Side-chain swaps in a minibinder against a staphylococcal DUF6932 protein

The target is a DUF6932 family protein from Staphylococcus, or possibly one domain of it. Its site is a helical surface that mixes nonpolar and charged side chains.

Target sequence: MDFDDKGNLIGGILESDLEEVEQYLVLDFPNSITRKRNFEGLKLLIYTLKDLKLIEGVSKLWLDGSFCTNKNNPNDIDIVVLTKPFQEQGNTIFENGIKIRDVFIKHNLDLYFLPDFNVREEEKFEIINNHPGINDIKHFNELIKSEKLEYHAKYWMGQFGYDRLNNHKAIISIEGCELCD

The starting binder has 70 residues: GIREEFLEKLEKMVKEKKSLKEIGKYVKSFKRKNVKGDPELKSFVKRKVLVILFFNGSSEEIVEILDIVD

Structure prediction before any mutation:
Amino acid sequence: MDFDDKGNLIGGILESDLEEVEQYLVLDFPNSITRKRNFEGLKLLIYTLKDLKLIEGVSKLWLDGSFCTNKNNPNDIDIVVLTKPFQEQGNTIFENGIKIRDVFIKHNLDLYFLPDFNVREEEKFEIINNHPGINDIKHFNELIKSEKLEYHAKYWMGQFGYDRLNNHKAIISIEGCELCD
Amino acid sequence: GIREEFLEKLEKMVKEKKSLKEIGKYVKSFKRKNVKGDPELKSFVKRKVLVILFFNGSSEEIVEILDIVD
């Protein structure tokens, strides 16, 4: 991971995992007094979701904010938790998002929750086949549009893909499958 | 073991609908006796408080008890 001359991560969406985040955004900042504690908060979230048997409901995490810059002492990690829609664990996470956010703000996480309707075509057919309230791919796509997912995704990309001065910065993306071991 | 003892006692207190004050007193006593100098046990205690109270407590109740662990 490399930073530009404004201190922002270089790239658009950087696919990563917890080991890389720890190495490049915690261990590579040996003089930081906040980054280790922030990452401990992230680990607490992940292990709590595992213990609750909800981690399978996480589609991916988007990490952003000053933690994803070269700032030595970011106060927290800004995270969008993208949940799997039409799935019990994902729905449980999303429905309890306010509680999760309120607890984990004390552990240096600034959490937001968004259902991830940007799924592979194969997954769309699996969802349709297992959900009797959804008739076909057309109905599925109409539900996605009615939930305004495209608008919310564009909103979050705009909030996270640029700093306060409108300079481009990367978003770190961790697939849910990277969290389930 | 000590981890199983903590979990069993915490579960029992929640099932018996003990007050937040009573649960906090137990967590404080357990922390004082066992957790000091053991960061992995501290993390275990925090996780189990979160798990046990997640569907049975408010965010305010959870935060109050977690502050005792810290």

The site comprises target Leu44, Tyr47, Thr48, Asp51 and Leu52, together with a stretch from Thr92 to His107. The binder faces it with helix 3, helix 4 and the loop between them. All structures and binding effects here are computed predictions, and none is an experimental finding. Each design carries one swap in the binder and is compared with the running best, initially the starting sequence.

The first design, p.Phe54Trp, is predicted to weaken binding. Binder Phe54, in helix 3, lies among target Leu52, Asn96, Lys99 and Ile100 and makes a backbone hydrogen bond to Lys99. Tryptophan keeps that bond but trades Asn96 for Val103, while binder Phe55 loses target Thr92. The larger ring probably sits less comfortably in this space.

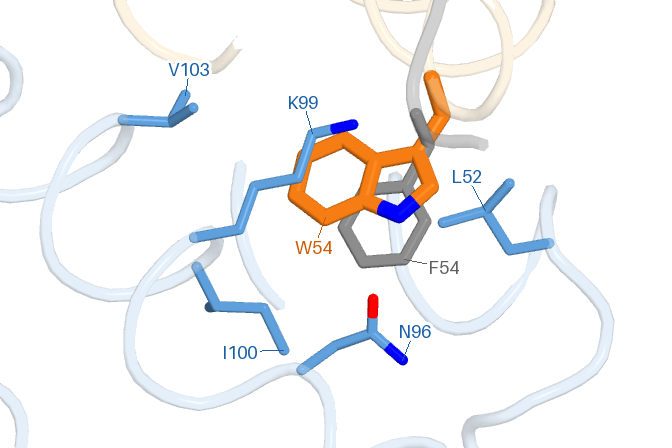
The p.Phe54Trp swap near target Leu52, Asn96, Lys99, Ile100 and Val103, with the old side chain gray, the new one orange and target residues blue. Dashes in these pictures mark polar contacts in a single prediction; the text follows the consensus of the predictions, so the two can differ.

With p.Lys46Leu, also in helix 3, the design underperforms in silico. Lysine rests against target Leu44, whereas leucine finds no lasting partner, perhaps for lack of reach. New contacts from binder Arg47 to target Leu44, binder Leu50 to target Val103 and binder Ser59 to target Asp102 do not make up the difference.

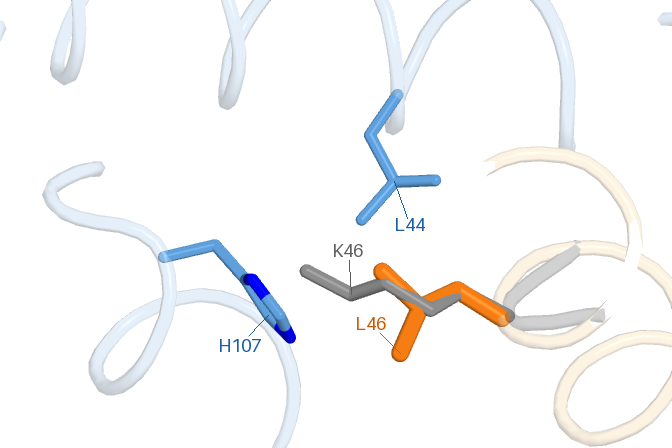
The p.Lys46Leu swap with target Leu44 and His107.

The helix 4 swap p.Ile62Phe is predicted to be strongly deleterious. Binder Ile62 makes a nonpolar contact with target Val103, but with phenylalanine the binder cannot be placed reliably. A rigid ring may be too bulky here, though there are no dependable contacts to confirm it.

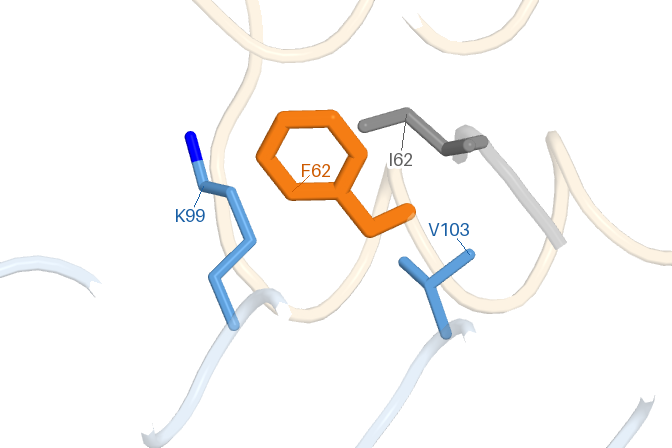
The p.Ile62Phe variant laid onto the earlier design's pose, with target Lys99 and Val103.

In the loop, p.Phe55His makes the design less likely to bind, by the model. Binder Phe55 leans on target Thr92, while histidine holds no consistent contact, and binder Lys46 also leaves target Leu44. A smaller, more polar ring seems a poor substitute.

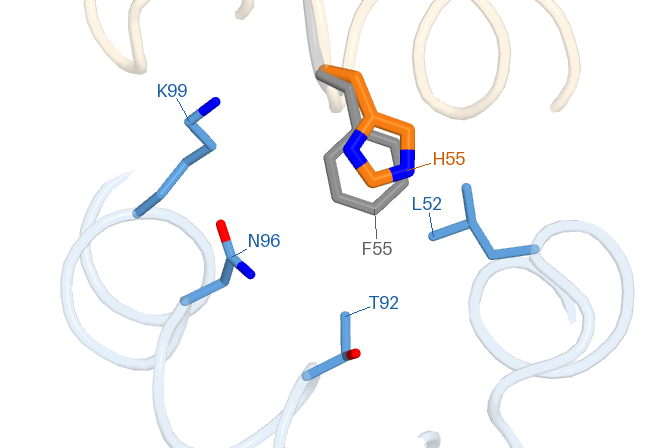
The p.Phe55His swap with target Leu52, Thr92, Asn96 and Lys99.

At the same position, p.Phe55Ile underperforms by a wide margin in silico. No trustworthy arrangement of the complex emerges. Isoleucine is nonpolar but branched and has no flat face, which suggests that shape matters here as well as hydrophobicity.

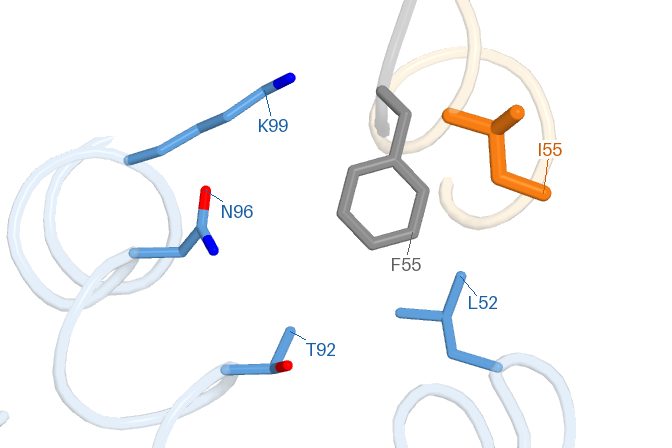
The p.Phe55Ile swap with target Leu52, Thr92, Asn96 and Lys99.

Next, p.Ser59Asp is predicted to weaken binding greatly. Binder Ser59, in helix 4, touches target Lys99, and with aspartate the binder's placement becomes uncertain. An acid could in principle pair with that lysine, but target Asp102 is also nearby and may repel it.

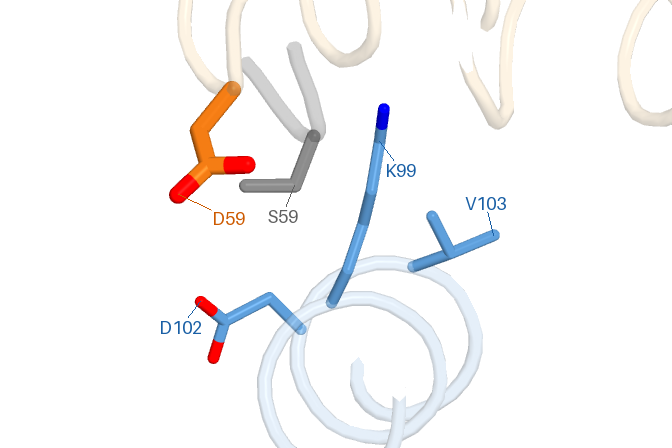
The p.Ser59Asp swap with target Lys99, Asp102 and Val103.

The design carrying p.Arg47Ser is far less likely to bind, by the model. Binder Arg47, in helix 3, lies against target Tyr47 and forms a salt bridge with target Asp51. Serine retains only the tyrosine contact, although binder Leu50 gains target Val103 and binder Val51 gains target Thr48. Both charge and nonpolar surface are removed, so this design alone cannot say which matters.

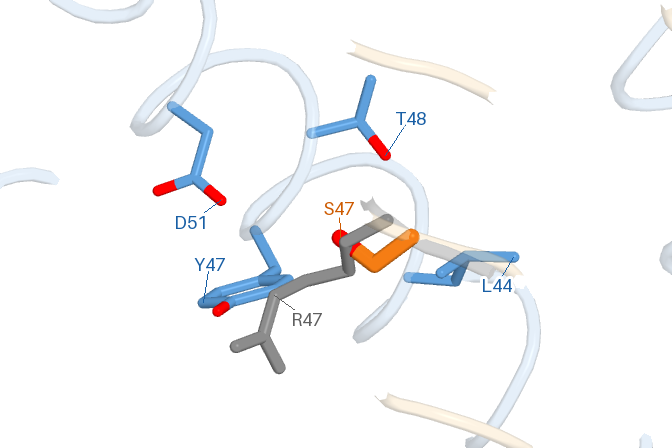
The p.Arg47Ser swap with target Leu44, Tyr47, Thr48 and Asp51.

For p.Phe54Leu, the predicted effect is strongly deleterious. The backbone hydrogen bond to target Lys99 survives, but leucine loses the ring's packing against target Leu52, Asn96, Lys99 and Ile100. Binder Phe55 picks up target Leu52, Leu54 and Asn96 without rescuing the design. Leucine appears too small to fill the space.

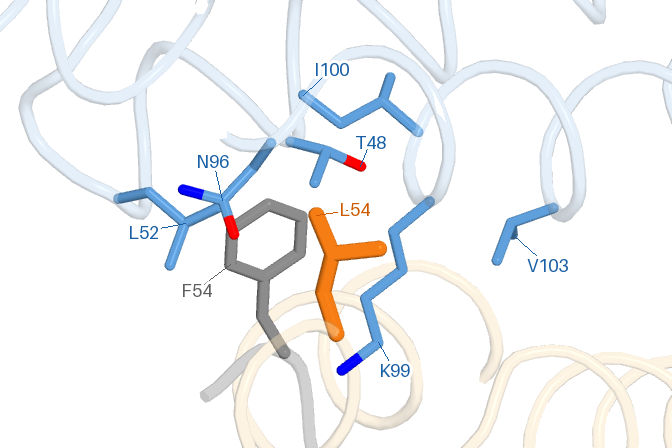
The p.Phe54Leu swap with target Thr48, Leu52, Asn96, Lys99, Ile100 and Val103.

The loop swap p.Gly57Leu is predicted to be neutral. Either residue hydrogen-bonds to target Lys99 through the backbone, which may be why the side chain matters little. Binder Phe55 shifts from target Thr92 to Leu52, binder Lys46 loses target Leu44, and binder Val51 loses target Leu52. The starting sequence remains the running best.

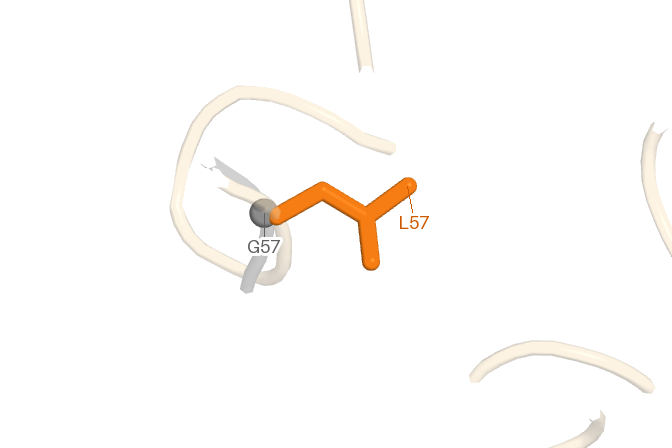
The p.Gly57Leu swap, with no target residue close enough to be drawn.

Back in helix 3, p.Arg47Val outperforms the starting sequence in silico. Valine gives up the salt bridge but nestles against both target Tyr47 and Asp51, and binder Val51 gains target Thr48. The arginine's charge is therefore dispensable, perhaps because binder Lys48 already pairs with target Asp51. Set beside serine, the result suggests that compact nonpolar bulk is what suits this position. This design becomes the running best.

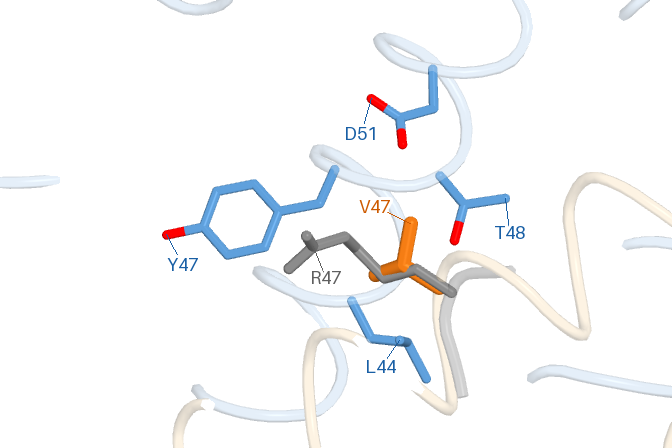
The p.Arg47Val swap with target Leu44, Tyr47, Thr48 and Asp51.

From there, p.Val47Pro is predicted to weaken binding severely. Valine's contacts with target Tyr47 and Asp51 give way to a complex too uncertain to interpret. Proline is also compact and nonpolar, but it lacks the backbone amide hydrogen that a helix needs and probably distorts helix 3.

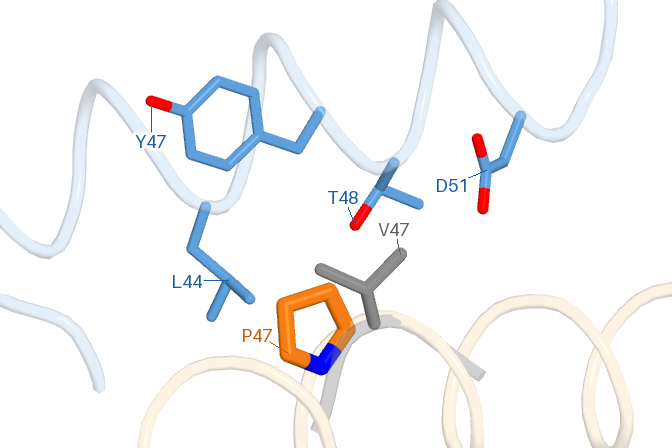
The p.Val47Pro variant laid onto the earlier design's pose, with target Leu44, Tyr47, Thr48 and Asp51.

With p.Phe54Val, the binder is much less likely to bind, by the model, and no reliable docked position is found. Valine is smaller even than leucine and would be expected to leave a gap between target Leu52 and Ile100. Together with the tryptophan result, this points to a space sized for phenylalanine.

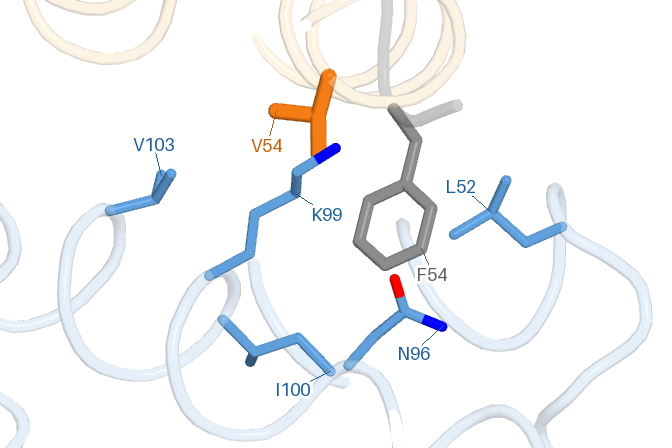
The p.Phe54Val variant laid onto the earlier design's pose, with target Leu52, Asn96, Lys99, Ile100 and Val103.

The helix 3 swap p.Val51Ser is predicted to be beneficial. Binder Val51 touches target Thr48, Asp51 and Leu52. Serine lets go of Thr48, keeps the others and adds a hydrogen bond to Asp51, whose carboxylate plausibly prefers a hydroxyl neighbor to a methyl group. Binder Lys48 also settles against target Asp51, binder Phe55 moves from target Thr92 to Leu52, and binder Ser59 leaves target Lys99. The running best now carries both Val47 and Ser51.

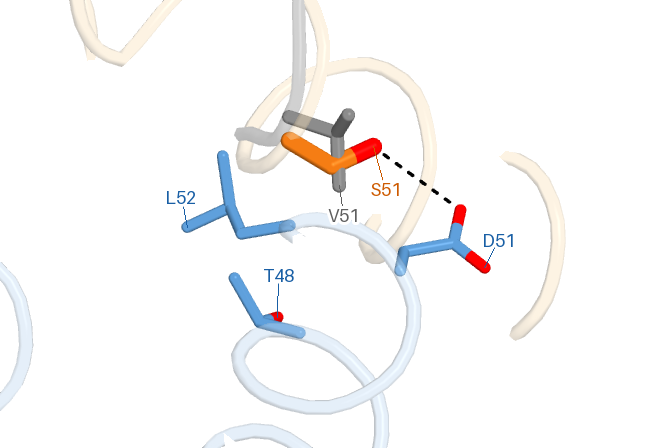
The p.Val51Ser swap with target Thr48, Asp51 and Leu52.

On that background, p.Phe55Ser underperforms badly in silico. Binder Phe55 covers target Leu52, whereas serine only grazes target Lys99. As with histidine and isoleucine, the likely cost is the loss of a broad nonpolar ring.

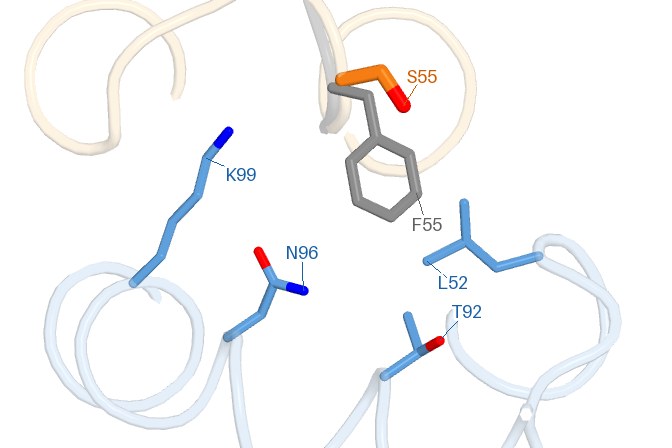
The p.Phe55Ser swap with target Leu52, Thr92, Asn96 and Lys99.

For p.Val49Ile, the model predicts essentially no change in binding. Neither side chain at this helix 3 position keeps in touch with the target, so the extra carbon presumably has little to act on. The swap is not carried forward.

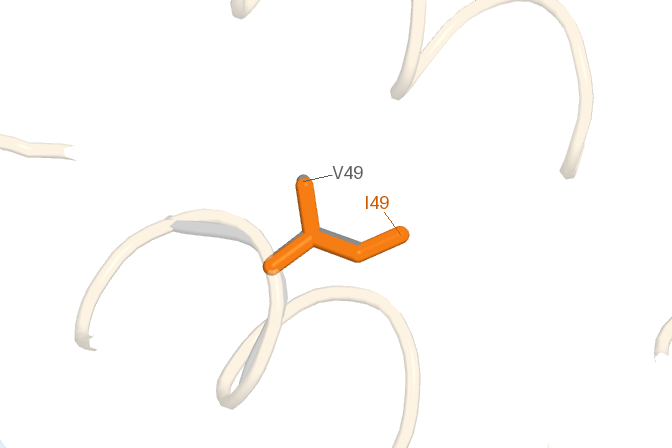
The p.Val49Ile swap, with no target residue close enough to be drawn.

The swap p.Lys48Arg, in helix 3, is predicted to be deleterious. Arginine, like lysine, lies against target Asp51 and forms a salt bridge with it, and binder Phe55 even regains target Thr92. The contacts do not explain the drop.

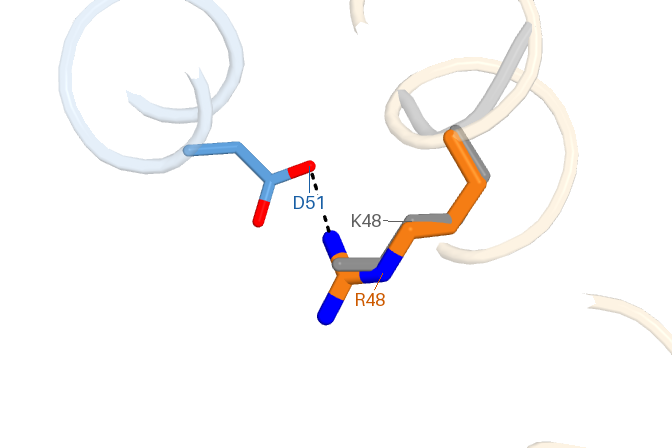
The p.Lys48Arg swap with target Asp51.

The best design overall combines p.Arg47Val and p.Val51Ser. It far outperforms the start in silico, and its interface is predicted with confidence.

Final sequence: GIREEFLEKLEKMVKEKKSLKEIGKYVKSFKRKNVKGDPELKSFVKVKVLSILFFNGSSEEIVEILDIVD

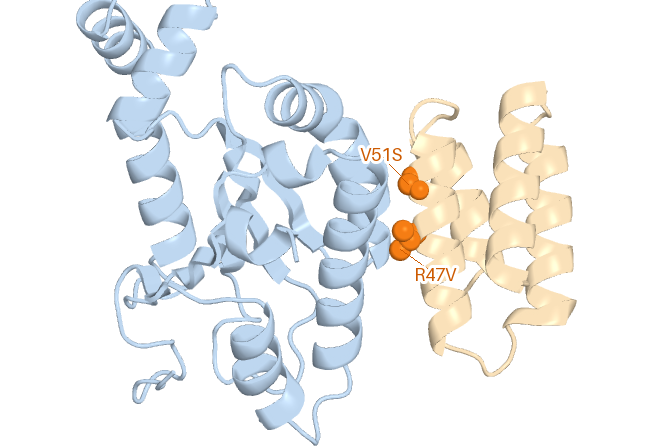
The whole final complex, with the target pale blue, the binder pale orange and the side chains that differ from the start as orange spheres.

For this target, the predictions favor phenylalanine at binder position 54, among target Leu52, Asn96, Lys99 and Ile100, and another at position 55, beside target Leu52. Around target Asp51, they favor a division of labor: compact nonpolar Val47 for packing, including against target Tyr47, Lys48 for the salt bridge, and small polar Ser51 for a hydrogen bond. Binder Lys46 is preferred to leucine beside target Leu44, and binder Ile62 to phenylalanine beside target Val103.

The final model also sets binder Leu50 against target Leu44, Thr48 and Phe104, binder Val63 against target Val103 and Lys106, and binder Leu66 against target His107, though none of these was varied. The backbone at binder positions 54 and 57 holds target Lys99. Position 57 tolerates leucine and position 49 tolerates isoleucine, with no predicted gain.

The predictions argue against enlarging or shrinking binder Phe54, replacing Phe55 with a polar or branched residue, and placing serine or proline at position 47, arginine at 48 or aspartate at 59.